Biochemist: This site on a bacterial DUF2203 family protein mixes exposed hydrophobic side chains with charged ones. How does a binder cover the oily patches while accommodating neighbours that are at home in water?

The target sequence is MPRDALRWTIETAHAMLPEIRTRTAAAVSAAVRTLSERAGAEDSEHAAIDARLRAEIGRWTREMEALGVEVKGLWLVDFDNGSGYFCWKWPEEHLGWYHGYEDGFSGRVPIQ

The starting minibinder, 69 residues long, is NNEEIVRRVLSAIASFANIMKELFPKSGSYFSDEEDREFFEDVLTYFYDQGEITEEQYEFLMDELRREQ

Structure prediction before any mutation:
Amino acid sequence: MPRDALRWTIETAHAMLPEIRTRTAAAVSAAVRTLSERAGAEDSEHAAIDARLRAEIGRWTREMEALGVEVKGLWLVDFDNGSGYFCWKWPEEHLGWYHGYEDGFSGRVPIQ
Amino acid sequence: NNEEIVRRVLSAIASFANIMKELFPKSGSYFSDEEDREFFEDVLTYFYDQGEITEEQYEFLMDELRREQ
């Protein structure tokens, strides 16, 4: 059983989703701009730009973890509800999926 | 110049895919699954919308991305 202080209900997860979507949208935009810079940069600049990309994703990951969700992949978070996960991936507008602790993203099913 | 722009874009995409594998390991390519490919399609669309690649280059790069099976 996960810790009680970290359990989500569907209602609390829905309430948090706008913040997660806003922060994720900002991170996606930053990554796209950095990739555009990477495409135009000289070879000597690539390592520094790649380090920036890693840092941008790391910042997003820490922001999500600070909100109490688990990062399971790029732009992909899970809300632990004590029995499994409510599952969200950018750019999904709603929280519409769940899966068990032993299942992953590919095994997720609609929330009804 | 056209060939150079295409090569630079492909290099940037490949570099990011390698970073994704480093940070979020998975078996197989990040271009195999539609949901992973969607981010890179959005990147190409951004490049086209900003005028950094032409429509012909955009179509070519989208086809290349989808052929990475």

Structural biologist: It begins by laying its first two helices against the site. All the structures and binding outcomes here are computational estimates, and none has been measured.

Biochemist: Take S15A/F16R/E22L/E35R. In binder helix 1, S15 hydrogen-bonds to target R38 and D50, F16 nestles among target L35, L53, I57 and L74, and E22 pairs with target R54. In helix 2, E35 meets target K89 and F105. Is the change neutral for binding?

Structural biologist: No, it's predicted to be severely detrimental, and no reliable complex emerges. Burying arginine among hydrophobic residues is a plausible cause, though four mutations share suspicion.

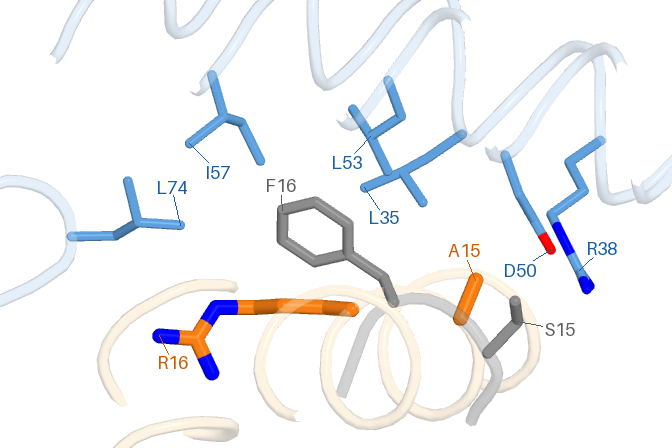
Binder F16R and S15A near target L35, R38, D50 and L74, with old side chains gray, new ones orange and target residues blue. These views use one predicted model apiece and draw its polar contacts as dashes; the discussion ignores those that don't recur across predictions.

Biochemist: Binder R8 touches target A39 and hydrogen-bonds to the G40 and A41 backbone; binder A12 rests against target R38 and A39. R8M/A12G: keep or toss?

Structural biologist: Toss; predicted binding worsens greatly. Both replacements only graze the target. Methionine cannot replace arginine's hydrogen bonds, and glycine may loosen the helix.

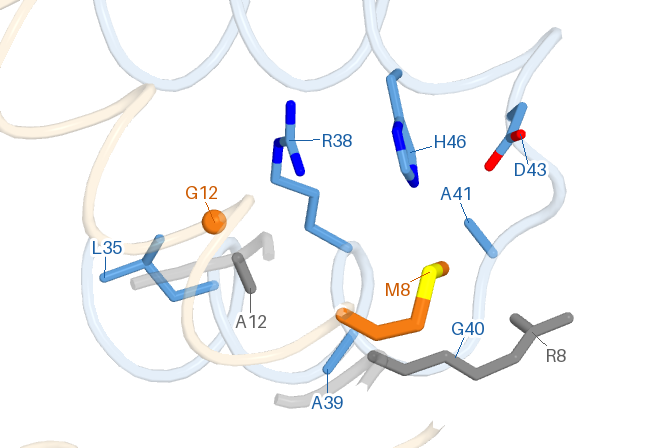
Binder R8M and A12G beside target R38, A39, G40 and A41.

Biochemist: A12Y/Y46F enlarges that alanine and removes a hydroxyl from helix 2, where Y46 touches target V32. How would you characterise its impact on the bound state?

Structural biologist: Strongly destabilised in the prediction, with no dependable placement. Tyrosine probably cannot fit where alanine approaches the target helix, although Y46F isn't tested separately.

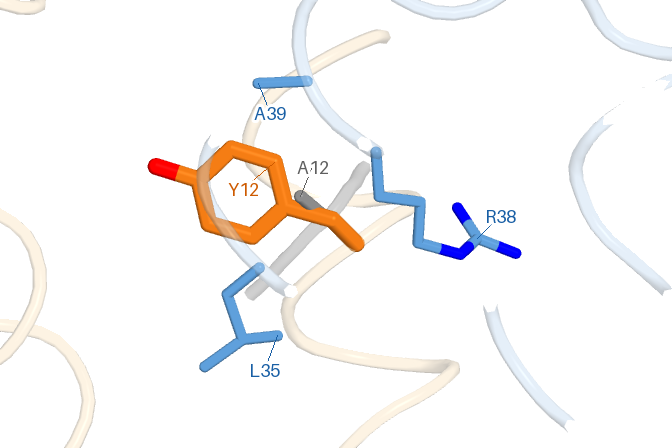
Binder A12Y with target L35, R38 and A39.

Biochemist: A12S/F16L alters the same alanine and the phenylalanine in the hydrophobic patch. Does it enhance affinity over the parent, our best design so far?

Structural biologist: No, predicted affinity is diminished. Serine hydrogen-bonds to the target's A39 backbone, but leucine retains only target L35. Lost hydrophobic coverage likely outweighs the new bond.

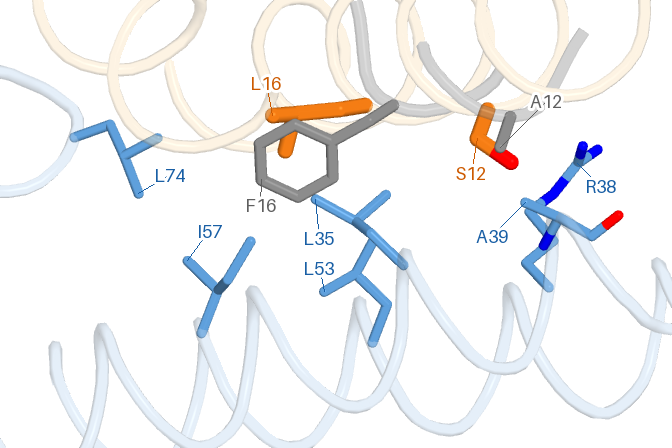
Binder F16L and A12S with target L35, A39, L53, I57 and L74.

Biochemist: R8I/L23F/Y46I/F47L revisits binder R8 and Y46. It also changes L23, which touches target I57, and F47, which covers target L35, S36 and A39. Is that neutral?

Structural biologist: No, it's computed to be detrimental. Binder F23 adds target R54 and G58, but I8 loses the backbone hydrogen bonds and L47 reaches only target S36, whose hydrogen bond to binder E52 disappears. Those losses may exceed the gain.

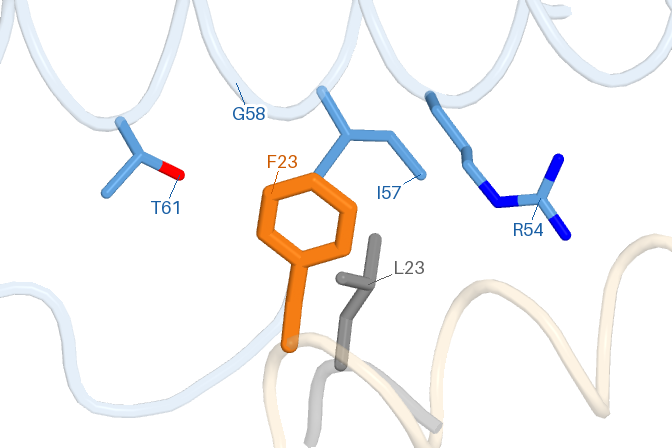
Binder L23F beside target R54, I57, G58 and T61.

Biochemist: F16V/F39H changes F16 along with helix 2's F39, which lies against target V32, L35 and W75. Keep or toss?

Structural biologist: Toss; modelled binding is much worse. The binder shifts, valine scarcely reaches the patch, and histidine settles by target G73 and L74, hydrogen-bonding to the latter's backbone. The phenylalanines may normally hold the helices in register.

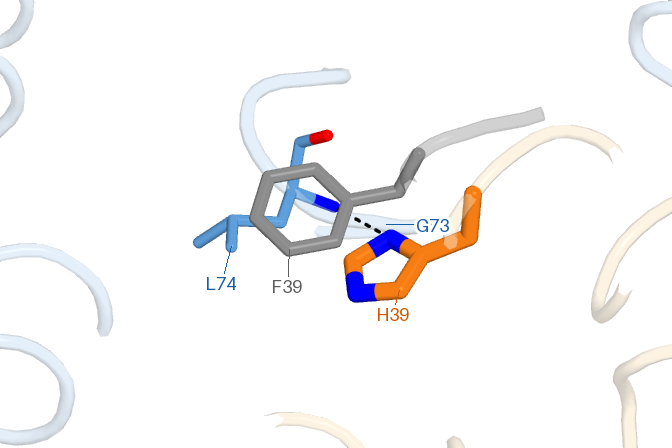
Binder F39H near target G73 and L74, with the old binder superimposed on the new pose.

Biochemist: S15E/E52Y replaces the serine bonded to target R38 and D50, and a loop glutamate bonded to target S36. What happens to the bound state?

Structural biologist: It's predicted to be destabilised. Both replacements touch the target without those hydrogen bonds, and binder E15 sits near target D50, probably repelling it.

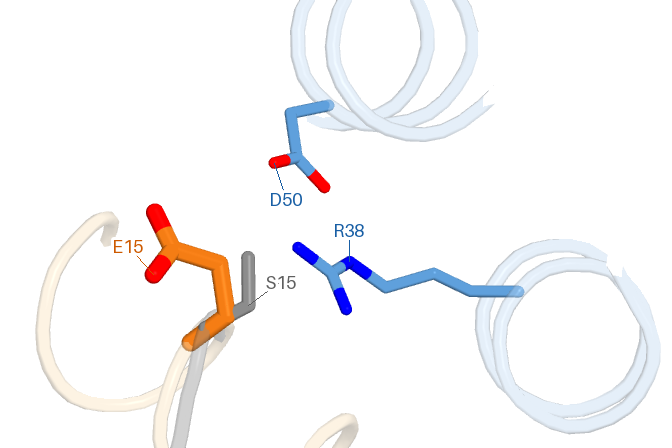
Binder S15E with target R38 and D50.

Biochemist: In helix 1, V9 brushes target A39, I19 lies against target D50, L53 and R54, and E22 makes its salt bridge. Does V9A/I19H/E22Q enhance affinity?

Structural biologist: No, expected affinity falls sharply, and the binder's position becomes uncertain. Making a packing residue polar while neutralising the neighbouring charge may undo this end of the interface.

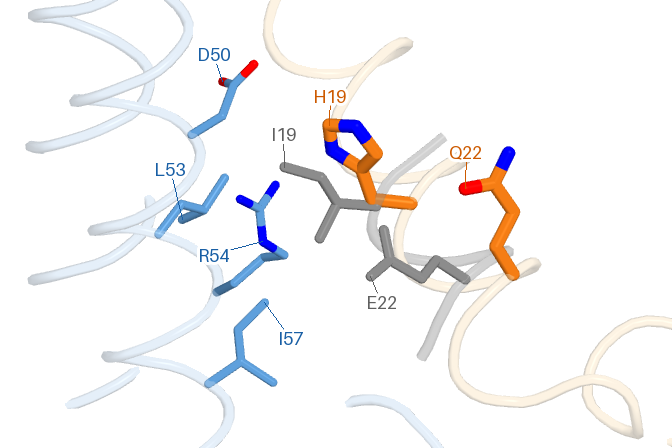
Binder I19H and E22Q with target D50, L53, R54 and I57.

Biochemist: S15A/Y30K/S32L/D42V removes the hydroxyl bonded to target R38 and D50, and changes three helix 2 residues lacking consistent target contacts. Neutral for binding?

Structural biologist: No, it's predicted to be beneficial, and this candidate becomes the parent. Binder V42 and F39 now touch target W90, binder D36 forms a salt bridge with target K89, and binder E38 meets target P91. Extra hydrophobic packing may explain it, though no mutation is isolated. Alanine hardly engages the target, so the serine's bonds seem dispensable here.

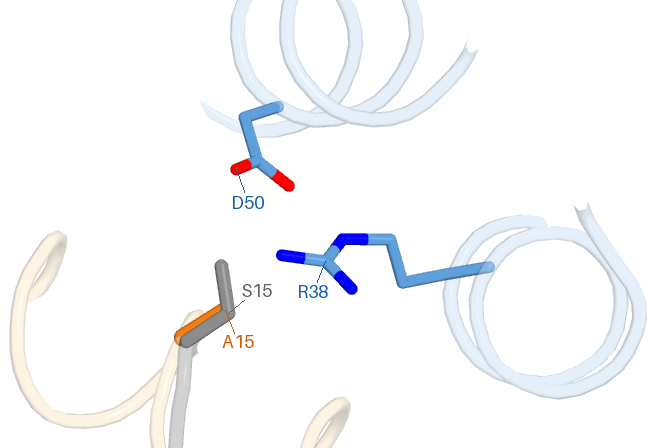
Binder S15A beside target R38 and D50.

Biochemist: I5T/F31V/E52V changes two residues without lasting target contacts, plus the glutamate bonded to target S36. Keep or toss?

Structural biologist: Either; predicted binding is essentially unaffected, so the parent stays. Binder V52 only skims target S36, suggesting that hydrogen bond contributes little.

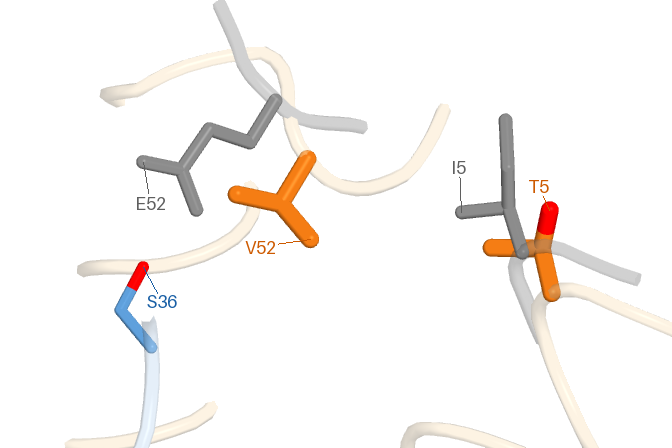
Binder E52V and I5T, with target S36.

Biochemist: Binder E38 touches target P91, while binder F39 now spans target V28, A31, V32, L35, W75 and W90. How does E38I/F39L affect the bound state?

Structural biologist: It's greatly destabilised in the model. Isoleucine still reaches the proline, but leucine keeps only the tryptophans. It probably leaves unfilled the space that the ring occupies against the target helix.

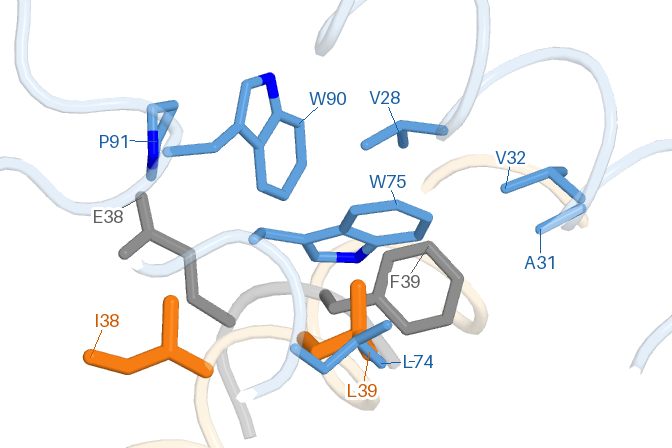
Binder F39L and E38I with target V28, V32, W75, W90 and P91.

Biochemist: L23M/E38D/F47L changes the leucine on target I57, the glutamate on target P91, and the ring over target L35, S36 and A39. Is affinity enhanced over the parent?

Structural biologist: Yes, predicted affinity is enhanced, and all three carry forward. Methionine reaches target R54 as well as I57, and aspartate keeps the proline contact. Leucine retains just target S36, but binder F40 gains target L35 and binder V43 gains target V32. Repacking may be responsible; F47L also appears in an earlier losing candidate, so its own contribution is unclear.

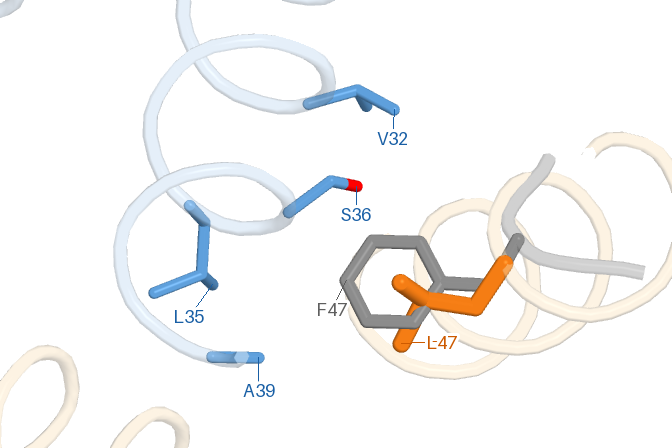
Binder F47L with target V32, L35, S36 and A39.

Biochemist: Binder F16 still contacts target L35, L53, I57 and L74, whereas T45 in helix 2 has no regular partner. Is F16L/T45A neutral?

Structural biologist: No, it's predicted to be detrimental. Leucine misses target I57 and L74, and additional contacts from binder F39 apparently don't compensate. Both candidates containing F16L lose ground, suggesting this pocket prefers the larger ring.

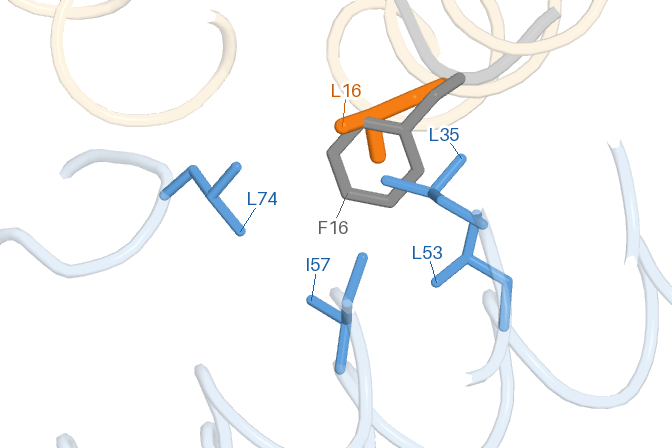
Binder F16L among target L35, L53, I57 and L74.

Biochemist: A15E/F16Y/F39R/V42I changes both pocket phenylalanines, the alanine near target R38 and D50, and the valine on target W90. Keep or toss?

Structural biologist: Toss; computed binding worsens drastically, with no trustworthy arrangement. Burying a charge and a hydroxyl in hydrophobic pockets is probably costly, and glutamate may again repel target D50.

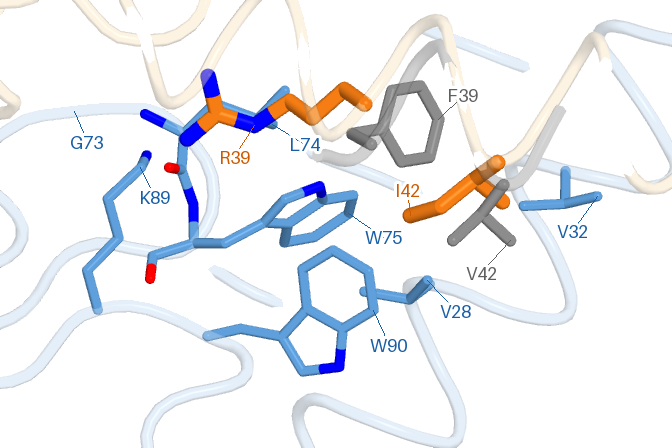
Binder F39R and V42I near target V28, V32, W75 and W90, with the variant superimposed on the parent's pose.

Biochemist: S29P/Y58F/R67K changes one residue in helix 2 and two in helix 3, none in steady contact with the target. What's the impact on the bound state?

Structural biologist: It's about unaltered in the prediction, and the parent stands. The replacements also stay clear of the interface, which probably explains the tolerance.

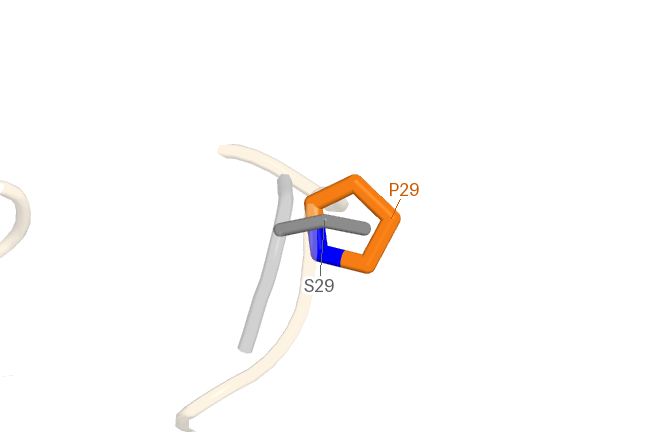
Binder S29P, with no target residue close enough to draw.

Biochemist: Binder E35 touches target K89 and F105, and binder D36 makes a salt bridge with that lysine. Does E35R/D36I show enhanced affinity?

Structural biologist: Yes, modelled affinity is enhanced, making this the new parent. The mutated residues' contacts don't explain why: isoleucine has no steady partner, and arginine puts positive charge beside target K89. Elsewhere, binder F31 gains target L76 and F105, and binder F39 regains target L35, so the benefit may be indirect.

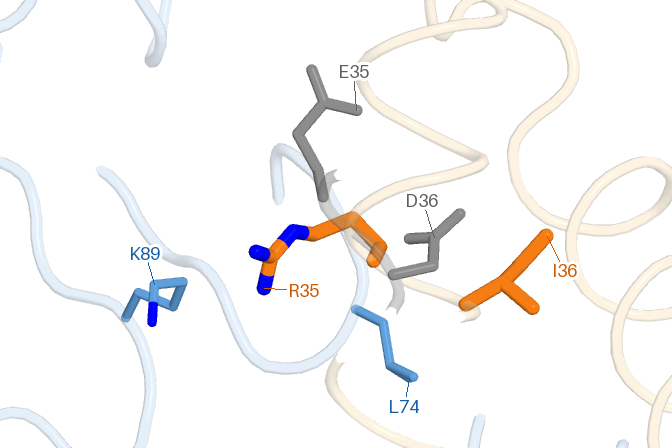
Binder E35R and D36I near target L74 and K89, with the old binder superimposed on the new pose.

Biochemist: Consider A12D/I19F/M23L/F24H. A12 sits against target R38 and A39, I19 against target D50 and R54, M23 against target R54 and I57, and the loop's F24 against target I57, G73 and L74. Is that change neutral?

Structural biologist: No, it's predicted to be highly detrimental, and no convincing complex forms. Aspartate and phenylalanine may crowd their sites while histidine weakens hydrophobic packing, but their effects can't be separated.

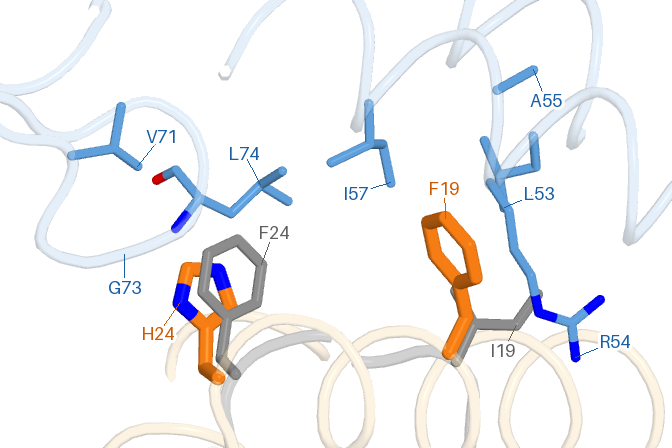
Binder I19F and F24H near target L53, R54, I57 and L74, with the variant superimposed on the parent's pose.

Biochemist: Which design comes out best overall?

Structural biologist: The one combining S15A/Y30K/S32L/D42V, L23M/E38D/F47L and E35R/D36I. Its predicted binding is far better than the starting design's, and its interface is modelled with confidence.

Its sequence is NNEEIVRRVLSAIAAFANIMKEMFPKSGSKFLDERIRDFFEVVLTYLYDQGEITEEQYEFLMDELRREQ

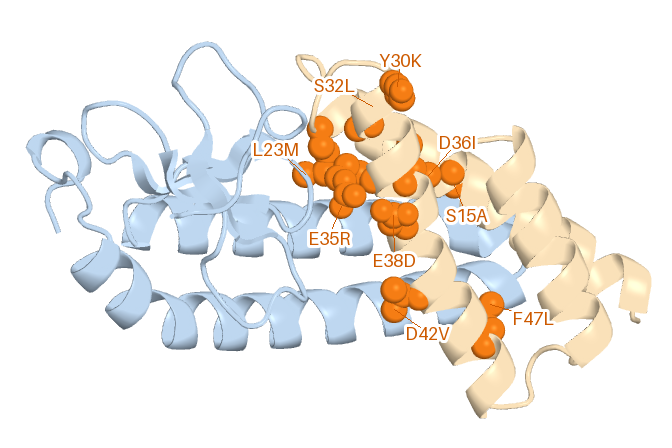
The final complex, with the target pale blue, the binder pale orange and side chains that differ from the start as orange spheres.

Biochemist: So what does this target want from a binder?

Structural biologist: The predictions favor a hydrophobic centre built on two binder phenylalanines: F16 against target L35 and L74, and F39 against target V28, A31, V32, L35, L74 and W75. Every candidate replacing either fares worse, even with leucine, though always alongside other mutations.

Along helix 1, they favor R8 reaching the target's G40 backbone and E42, a small alanine at 12, and aliphatic I19 and acidic E22 around target R54. Binder M23 and F24 supply hydrophobic cover for target I57. Along helix 2, they favor extending nonpolar contact, with F31 on target L76 and F105, V42 on target W90, and binder F40, V43, Y46 and L47 along the target helix from V32 to S36.

They argue against shrinking the central rings or making them polar, and against glycine, bulk or charge at binder position 12 or glutamate at 15. The hydrogen bonds from binder S15 and E52 and the salt bridge to target K89 appear expendable, provided the hydrophobic centre stays filled.